User: The target is an ABM domain-containing protein from Planctomycetota.

Target sequence: MSVLSVFHIEVHPEQEKAFVADVLATFPIAQKQKGLKGAKAYVPVGEKYKYLLITEWESEKDIKNWMENPDHKKVIAKAGKYVKDHCIKRYSPK

Starting antibody Fv, with heavy (H:) and light (L:) chains each numbered sequentially: VH: EVQLVESGGGVVQPGRSLRLSCAASGFTFSSFAMHWVRQAPGRGLEWVAVIYTDPSDKHYVDSVKGRFTISRDNSKNTLYLQMNSLRAEDTAVYFCASPNEENRLHFAYWGQGTLVTVSS VL: DIQMTQSPSSLSASVGDRVTITCRASQSIDGFLNWYQQKPGKAPNLLIFAAEKLQSGVPSRFSGSGSGTEFTLTISSLQPEDFAAYYCLQLGRKRGTFGQGTRLEIK

Computed backbone of the complex, before any changes:
């Protein structure tokens, strides 16, 4: 059963450039992960310093494997430098 | 070399006010959010409040909202907590805490705390 | 709001034991989880951030693991100085939430 992961991120204004650079650097790594069906990034209309990262996966196991992946964990360790707030939710098809 | 030093704790009666200060040194104070964390005697840690580098951007735990005001003076490298309408349940050691350059979602630096006792 | 549930609330162990403390979030926090140590009468010390990153100066017998909603702190070989309280923390823009704490006592 496919899983949609919706990741809301707010960044410190002074860290936004570093955040965007790191997202761009990690995008190719994520795209090589087993079971990734798609990834998209959005920004809210009329708001600054907020991002919506959406990924779709073949299974819950595939997203769990990504979350445990050493490259992803390195991104999380660095992300704390620029992340002010975060919220993640998962969704399955009905 | 980073130091956070709290002061202003004491014994006060319920309904009274107290102002805590946290003097910071050894880092660029104006570049970081600053936090208050408290610990009631024999109890766990409770996050109380945050103030961001924009001093108007501040948030509180629900139990102190409307009674406590966090503020900062970047020219003095000082964090404040104005505590009004104090209650017995506000009795705690109050710590100031700060992240560092490496991560903004943790507390790398802590003061030693200042005790506030609210009792009749 | 995110709730953090920490277990056990207390633990007795012997020097040299491997001990594990767990923390569960009410919703996913990916890897944005900290662990702190606090000795009686002292300020807390940061042990681990980003779920698994060891803070500078922290002994390598401490390690963290987990992602999403379930996290563990492990002490691989307990030392006498590890007798302390331990807390997990999730920190967001508008609120921080500590776990309830674990008191680690040496037998």
């Amino acid at each position: 059963m496919s899983v949609l992961s919706v990741f809301h991120i707010e960044v410190h204004p002074e860290q936004e450039k570093a955040f965007v650079a790191d997202v761009l650097a990690t995008f190719p790594i994520a795209q090589k992960q087993k079971g990734l069906k798609g990834a998209k990034a959005y920004v809210p209309v009329g708001e600054k310093y907020k991002y919506l990262l959406i990924t779709e996966w073949e299974s819950e196991k595939d997203i769990k494997n990504w979350m445990e992946n050493p490259d992803h964990k390195k991104v999380i360790a660095k992300a704390g430098k620029y992340v002010k707030d975060h919220c993640i939710k998962r969704y399955s098809p009905k | 070399e980073v130091q956070l030093v709290e002061s202003g704790g004491g014994v006060v009666q319920p309904g009274r006010s107290l102002r805590l200060s946290c003097a910071a040194s050894g880092f660029t104070f104006s570049s970081f959010a600053m936090h208050w964390v408290r610990q009631a005697p024999g109890r766990g840690l409770e996050w109380v409040a945050v103030i961001y580098t924009d001093p108007s951007d501040k948030h509180y735990v629900d139990s102190v909202k409307g009674r406590f005001t966090i503020s900062r003076d970047n020219s003095k490298n000082t964090l404040y907590l104005q505590m009004n309408s104090l209650r017995a349940e506000d009795t705690a050691v109050y710590f100031c805490a700060s992240p560092n350059e490496e991560n903004r979602l943790h507390f790398a630096y802590w003061g030693q705390g200042t005790l506030v006792t609210v009792s009749s | 709001d995110i709730q953090m549930t920490q277990s056990p609330s207390s633990l007795s162990a012997s020097v040299g034991d491997r001990v594990t403390i767990t923390c569960r979030a009410s919703q996913s926090i990916d890897g944005f989880l900290n662990w702190y140590q606090q000795k009686p009468g002292k300020a807390p010390n940061l042990l681990i951030f980003a779920a698994e990153k060891l803070q500078s100066g922290v002994p390598s017998r401490f390690s963290g693991s987990g992602s999403g909603t379930e996290f563990t702190l492990t002490i691989s070989s307990l030392q006498p100085e590890d007798f302390a309280a331990y807390y997990c923390l999730q920190l967001g823009r508008k609120r921080g939430t500590f776990g309830q704490g674990t008191r680690l006592e040496i037998k």

Model: All structures and binding effects here are computed predictions, not measurements.

User: What does L:E52D do?

Model: It ranks far lower than the start. L:E52, in CDR-L2, packs against target K73 and forms a salt bridge with it, while the variant has no reliable pose. Aspartate keeps the charge but is one carbon shorter, so reach probably matters.

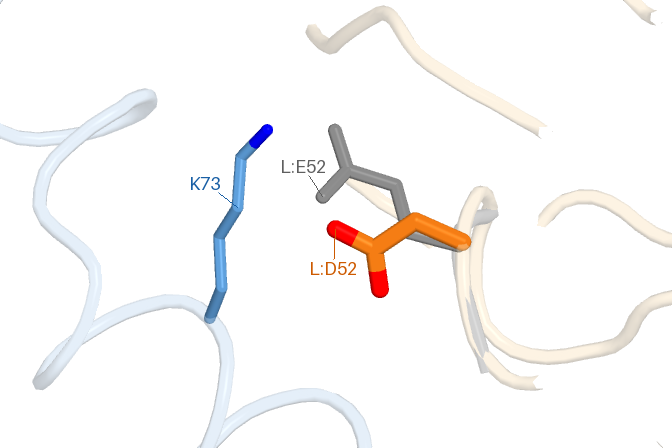
L:E52D beside target K73, with the old side chain gray, the new one orange and target residues blue. Throughout, dashed lines are the polar contacts of just the one model drawn; the discussion ignores those that don't recur across predictions.

User: What about H:R104G/L:I29F?

Model: The predicted effect is strongly negative. H:R104, in CDR-H3, rests against target H12 and K81, pairs with E14 and makes a backbone hydrogen bond to G80. L:I29, in CDR-L1, lies against target H86. Glycine gives up the salt bridge and phenylalanine may crowd its site, but the variant's pose is uncertain and the two effects cannot be separated.

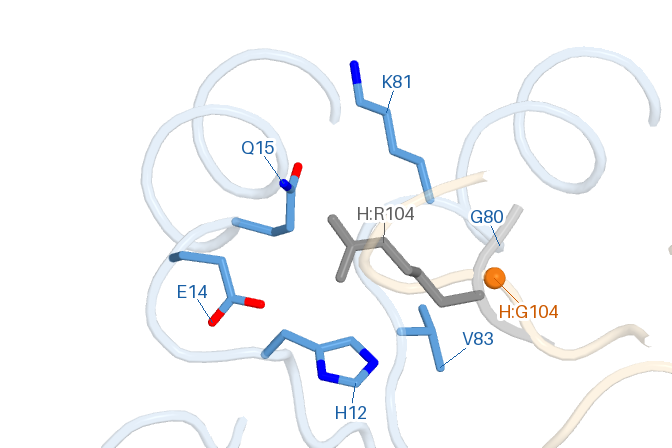
H:R104G laid onto the earlier pose, near target H12, E14, G80 and K81.

User: And L:F49Y/L:L91S?

Model: This pair comes out far behind in the prediction. Framework L:F49 only grazes target A77, and L:L91, in CDR-L3, only grazes H86. Both mutations add polarity, and no dependable pose emerges. Such light contacts do not explain the drop.

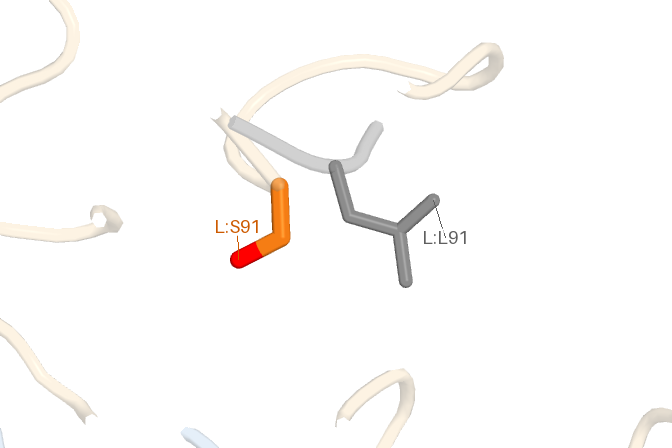
L:L91S laid onto the earlier pose, with no target residue close enough to draw.

User: How does H:E102L fare?

Model: It ranks much lower, with no clear placement on the target. H:E102, in CDR-H3, just brushes target K81. Its negative charge may complement that lysine as leucine cannot, though the contact is thin evidence.

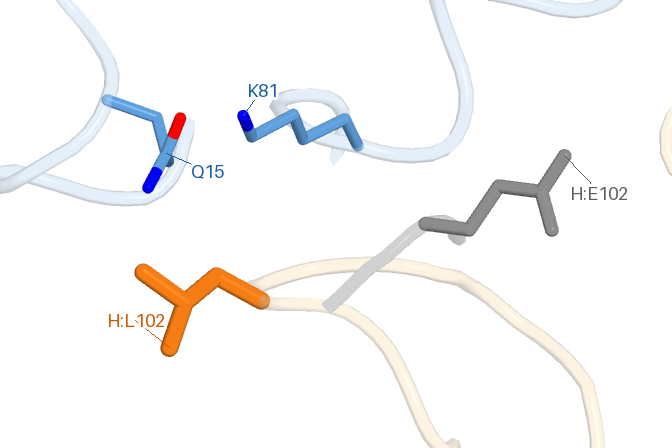
H:E102L laid onto the earlier pose, near target Q15 and K81.

User: What happens with L:R93K?

Model: The prediction puts it well behind. L:R93, in CDR-L3, forms a salt bridge with target E10, and both packs against and hydrogen-bonds to K84 and D85. With lysine the pose is unresolved. Charge alone seems insufficient, perhaps because arginine's broad, flat tip offers more packing and hydrogen bonding.

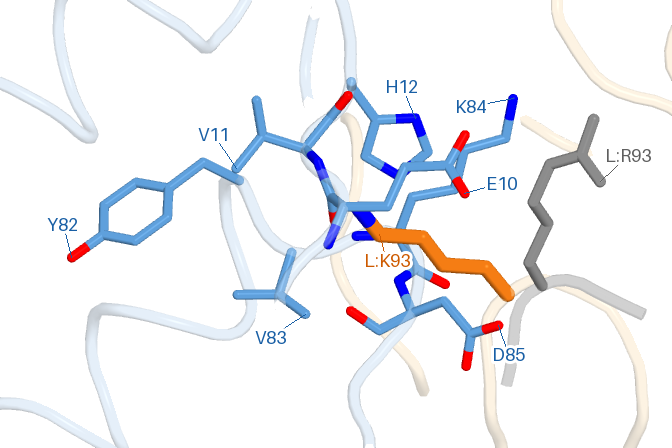
L:R93K laid onto the earlier pose, near target E10, K84 and D85.

User: And L:I29L?

Model: Its predicted effect is large and negative. L:I29 sits against target H86, whereas the leucine variant cannot be placed reliably. These side chains differ only in branching, which suggests that exact shape matters, either for the contact or for supporting the loop.

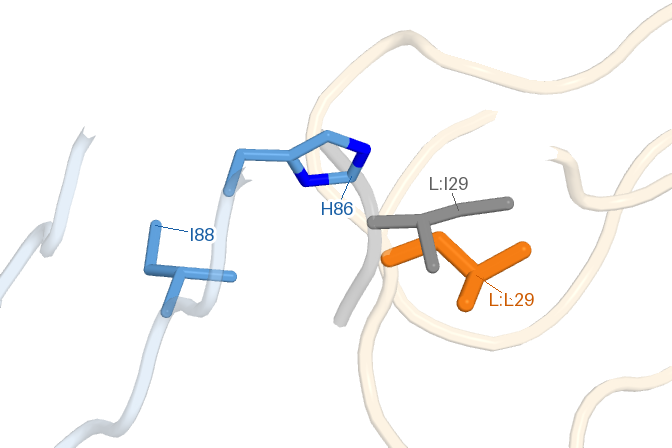
L:I29L laid onto the earlier pose, near target H86 and I88.

User: What does L:K53V do?

Model: It ranks far higher and becomes the running best. L:K53, in CDR-L2, has no consistent target contact, but valine packs against A77. Elsewhere, L:D30 gains contact with target M67, and L:L91 a backbone hydrogen bond to H86. A compact nonpolar group plausibly suits the exposed alanine, and removing a positive charge beside this lysine-rich helix may also help.

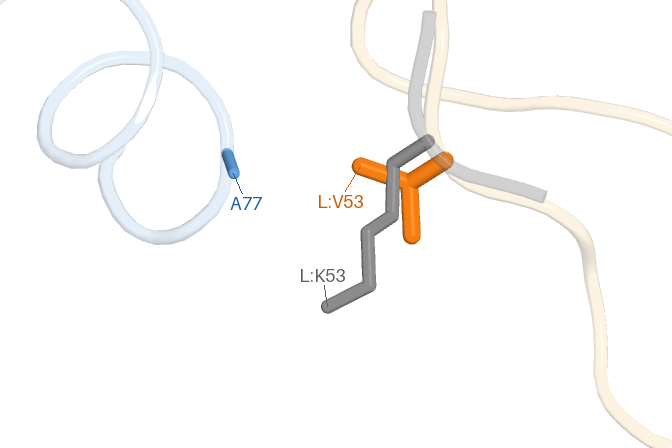
L:K53V beside target A77.

User: With that carried forward, what about L:D30S/L:R93Y?

Model: The variant falls far behind the running best in the prediction. L:D30, in CDR-L1, packs against target M67, H72 and I76 and hydrogen-bonds to H72; serine merely skims F7 and I88. Tyrosine at L:93 loses the E10 salt bridge and K84 packing, keeps a backbone hydrogen bond to D85, and adds hydrogen bonds to the H86 and I88 backbone and packing on C87. These strand contacts apparently do not offset the losses, though neither mutation is isolated.

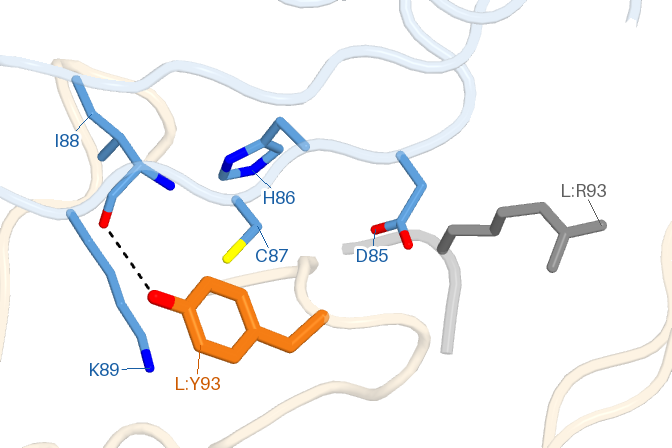
L:R93Y, with the old binder laid onto the new pose, near target D85, H86, C87 and I88.

User: And H:Y52G/H:R104G?

Model: It ranks much lower, without a trustworthy pose. H:Y52, in CDR-H2, leans on target K84, while H:R104 engages H12, E14 and G80. Glycines remove both side chains and may loosen the loops, so either mutation could be responsible.

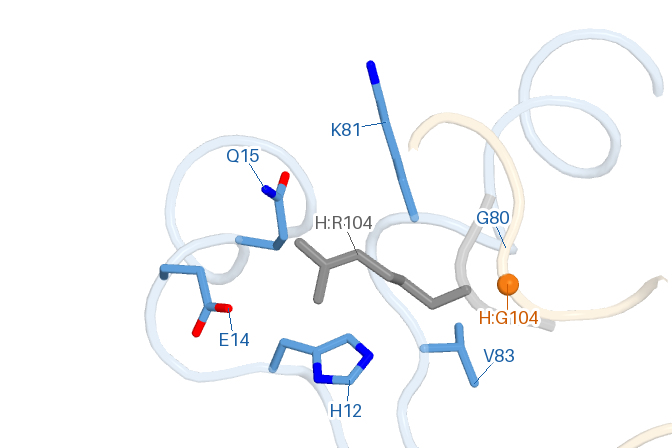
H:R104G near target H12, E14, G80 and K81.

User: How about L:D30N/L:F32G?

Model: The predicted effect is sharply negative, and the pose is uncertain. L:F32, in CDR-L1, nestles among target F7, I76, A79 and H86, a largely hydrophobic patch that glycine cannot fill. Asparagine removes the charge from L:D30, the partner of target H72. Losing the ring is a plausible cause, but the pair does not establish it.

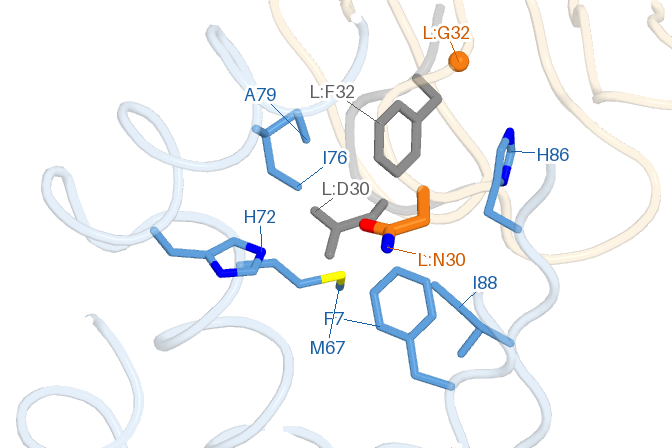
L:D30N/L:F32G laid onto the earlier pose, near target F7, H72, I76, A79 and H86.

User: What does H:E102L do now that L:V53 is present?

Model: Again it ranks far lower. The glutamate still only brushes target K81, and leucine again leaves no settled pose. This position seems to matter more than its contacts show.

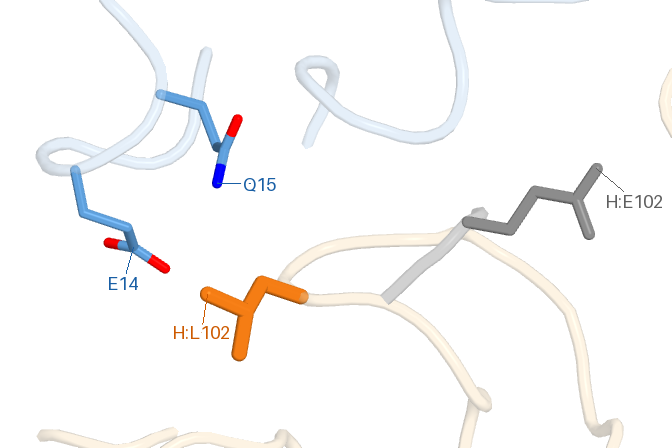
H:E102L laid onto the earlier pose, near target E14 and Q15.

User: And H:Y52W/L:G92A?

Model: This pair comes out ahead in the prediction and becomes the running best. Tryptophan keeps tyrosine's packing against target K84, with a broader ring. In CDR-L3, L:G92 only skims K84 and D85, whereas alanine's methyl group rests on H86.

Neighboring L:R93 gives up its E10 salt bridge and its contact with the like-charged K84, gaining a backbone hydrogen bond to H86 and packing on C87. H:D57 ends up near target E10, another like-charge pairing. A closer fit along the strand may explain the gain, but neither mutation can take the credit alone.

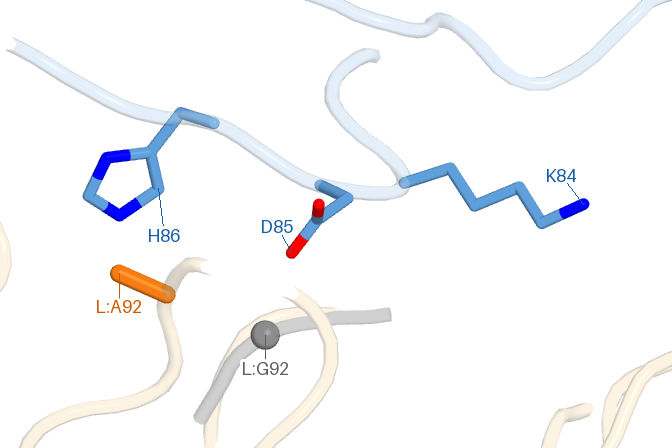
L:G92A near target K84, D85 and H86.

User: Keeping both, what does L:G31N do?

Model: It ranks well below the running best. L:G31, in CDR-L1, lightly touches target I76, and the asparagine variant has no reliable pose. There may be no room for a side chain, or the loop may need glycine's backbone freedom.

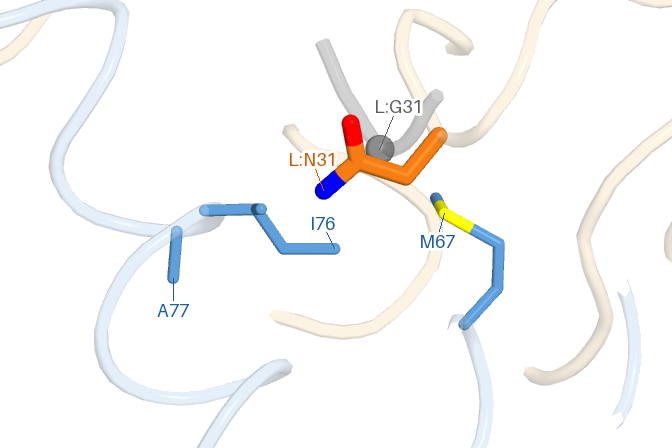
L:G31N near target M67, I76 and A77.

User: What about H:R104K?

Model: It comes out about level in the prediction, so arginine stays. Lysine preserves the packing on target H12, the E14 salt bridge and the backbone hydrogen bond to G80. Either long, positive side chain appears to serve here.

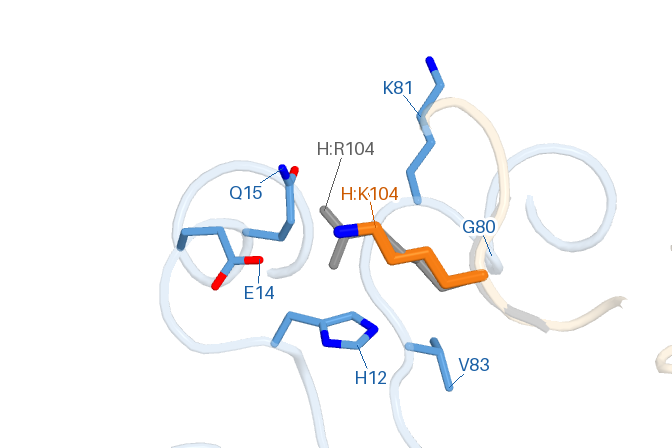
H:R104K near target H12, E14 and G80.

User: And L:Q27V/L:A50R?

Model: The predicted effect is heavily negative, with the pose unresolved. L:Q27, in CDR-L1, just reaches target I88, and L:A50, in CDR-L2, sits against I76. Arginine could crowd that spot and repel the helix's lysines, although valine's share is unknown.

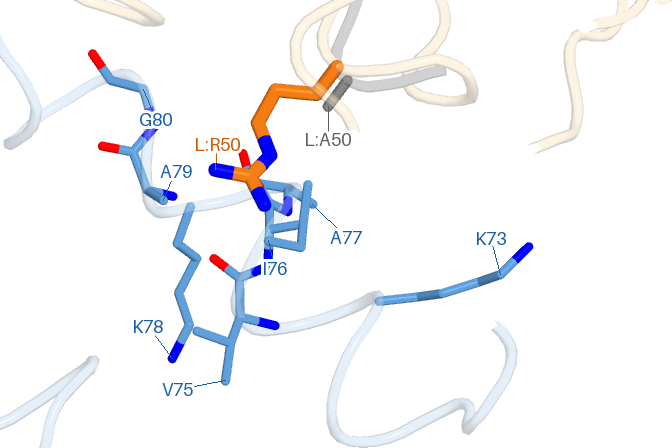
L:A50R laid onto the earlier pose, near target K73, I76 and A77.

User: Which design is best overall, and what does this target want?

Model: The best carries H:Y52W/L:K53V/L:G92A. It ranks far higher than the start, and its interface is predicted with confidence.

Final sequence: VH: EVQLVESGGGVVQPGRSLRLSCAASGFTFSSFAMHWVRQAPGRGLEWVAVIWTDPSDKHYVDSVKGRFTISRDNSKNTLYLQMNSLRAEDTAVYFCASPNEENRLHFAYWGQGTLVTVSS VL: DIQMTQSPSSLSASVGDRVTITCRASQSIDGFLNWYQQKPGKAPNLLIFAAEVLQSGVPSRFSGSGSGTEFTLTISSLQPEDFAAYYCLQLARKRGTFGQGTRLEIK

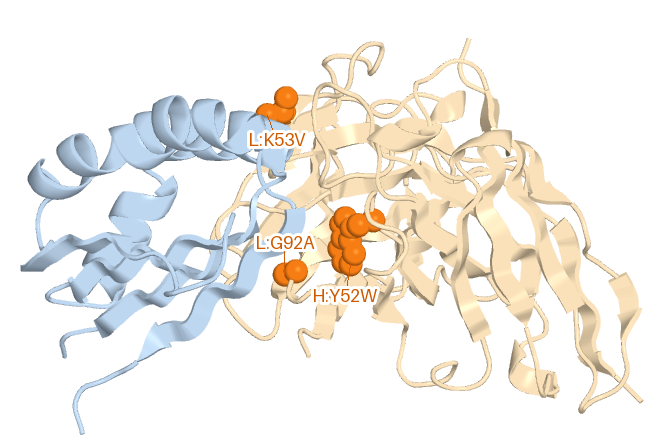
The final complex, with the target pale blue, the binder pale orange and side chains that differ from the start as orange spheres.

The predictions favor close nonpolar packing on the target's helix and adjoining strands. That means an aromatic L:F32 against F7, I76, A79 and H86, a small L:A50 against I76, and L:V53 against A77, the clearest single gain. H:W52 on target K84 and L:A92 on H86 are favored as a pair.

Around this core, the modelled interface uses glutamate at L:52 for target K73, aspartate at L:30 for H72 and at H:57 for K84, and arginine or lysine at H:104 for E14. Arginine at L:93 follows the strand from D85 to C87.

The predictions argue against shortening L:E52, putting lysine at L:93 or leucine at L:29 or H:102, and enlarging L:G31. Replacing large contact residues with glycine and adding bulk at L:50 also look unfavorable, though that evidence comes only from paired mutations.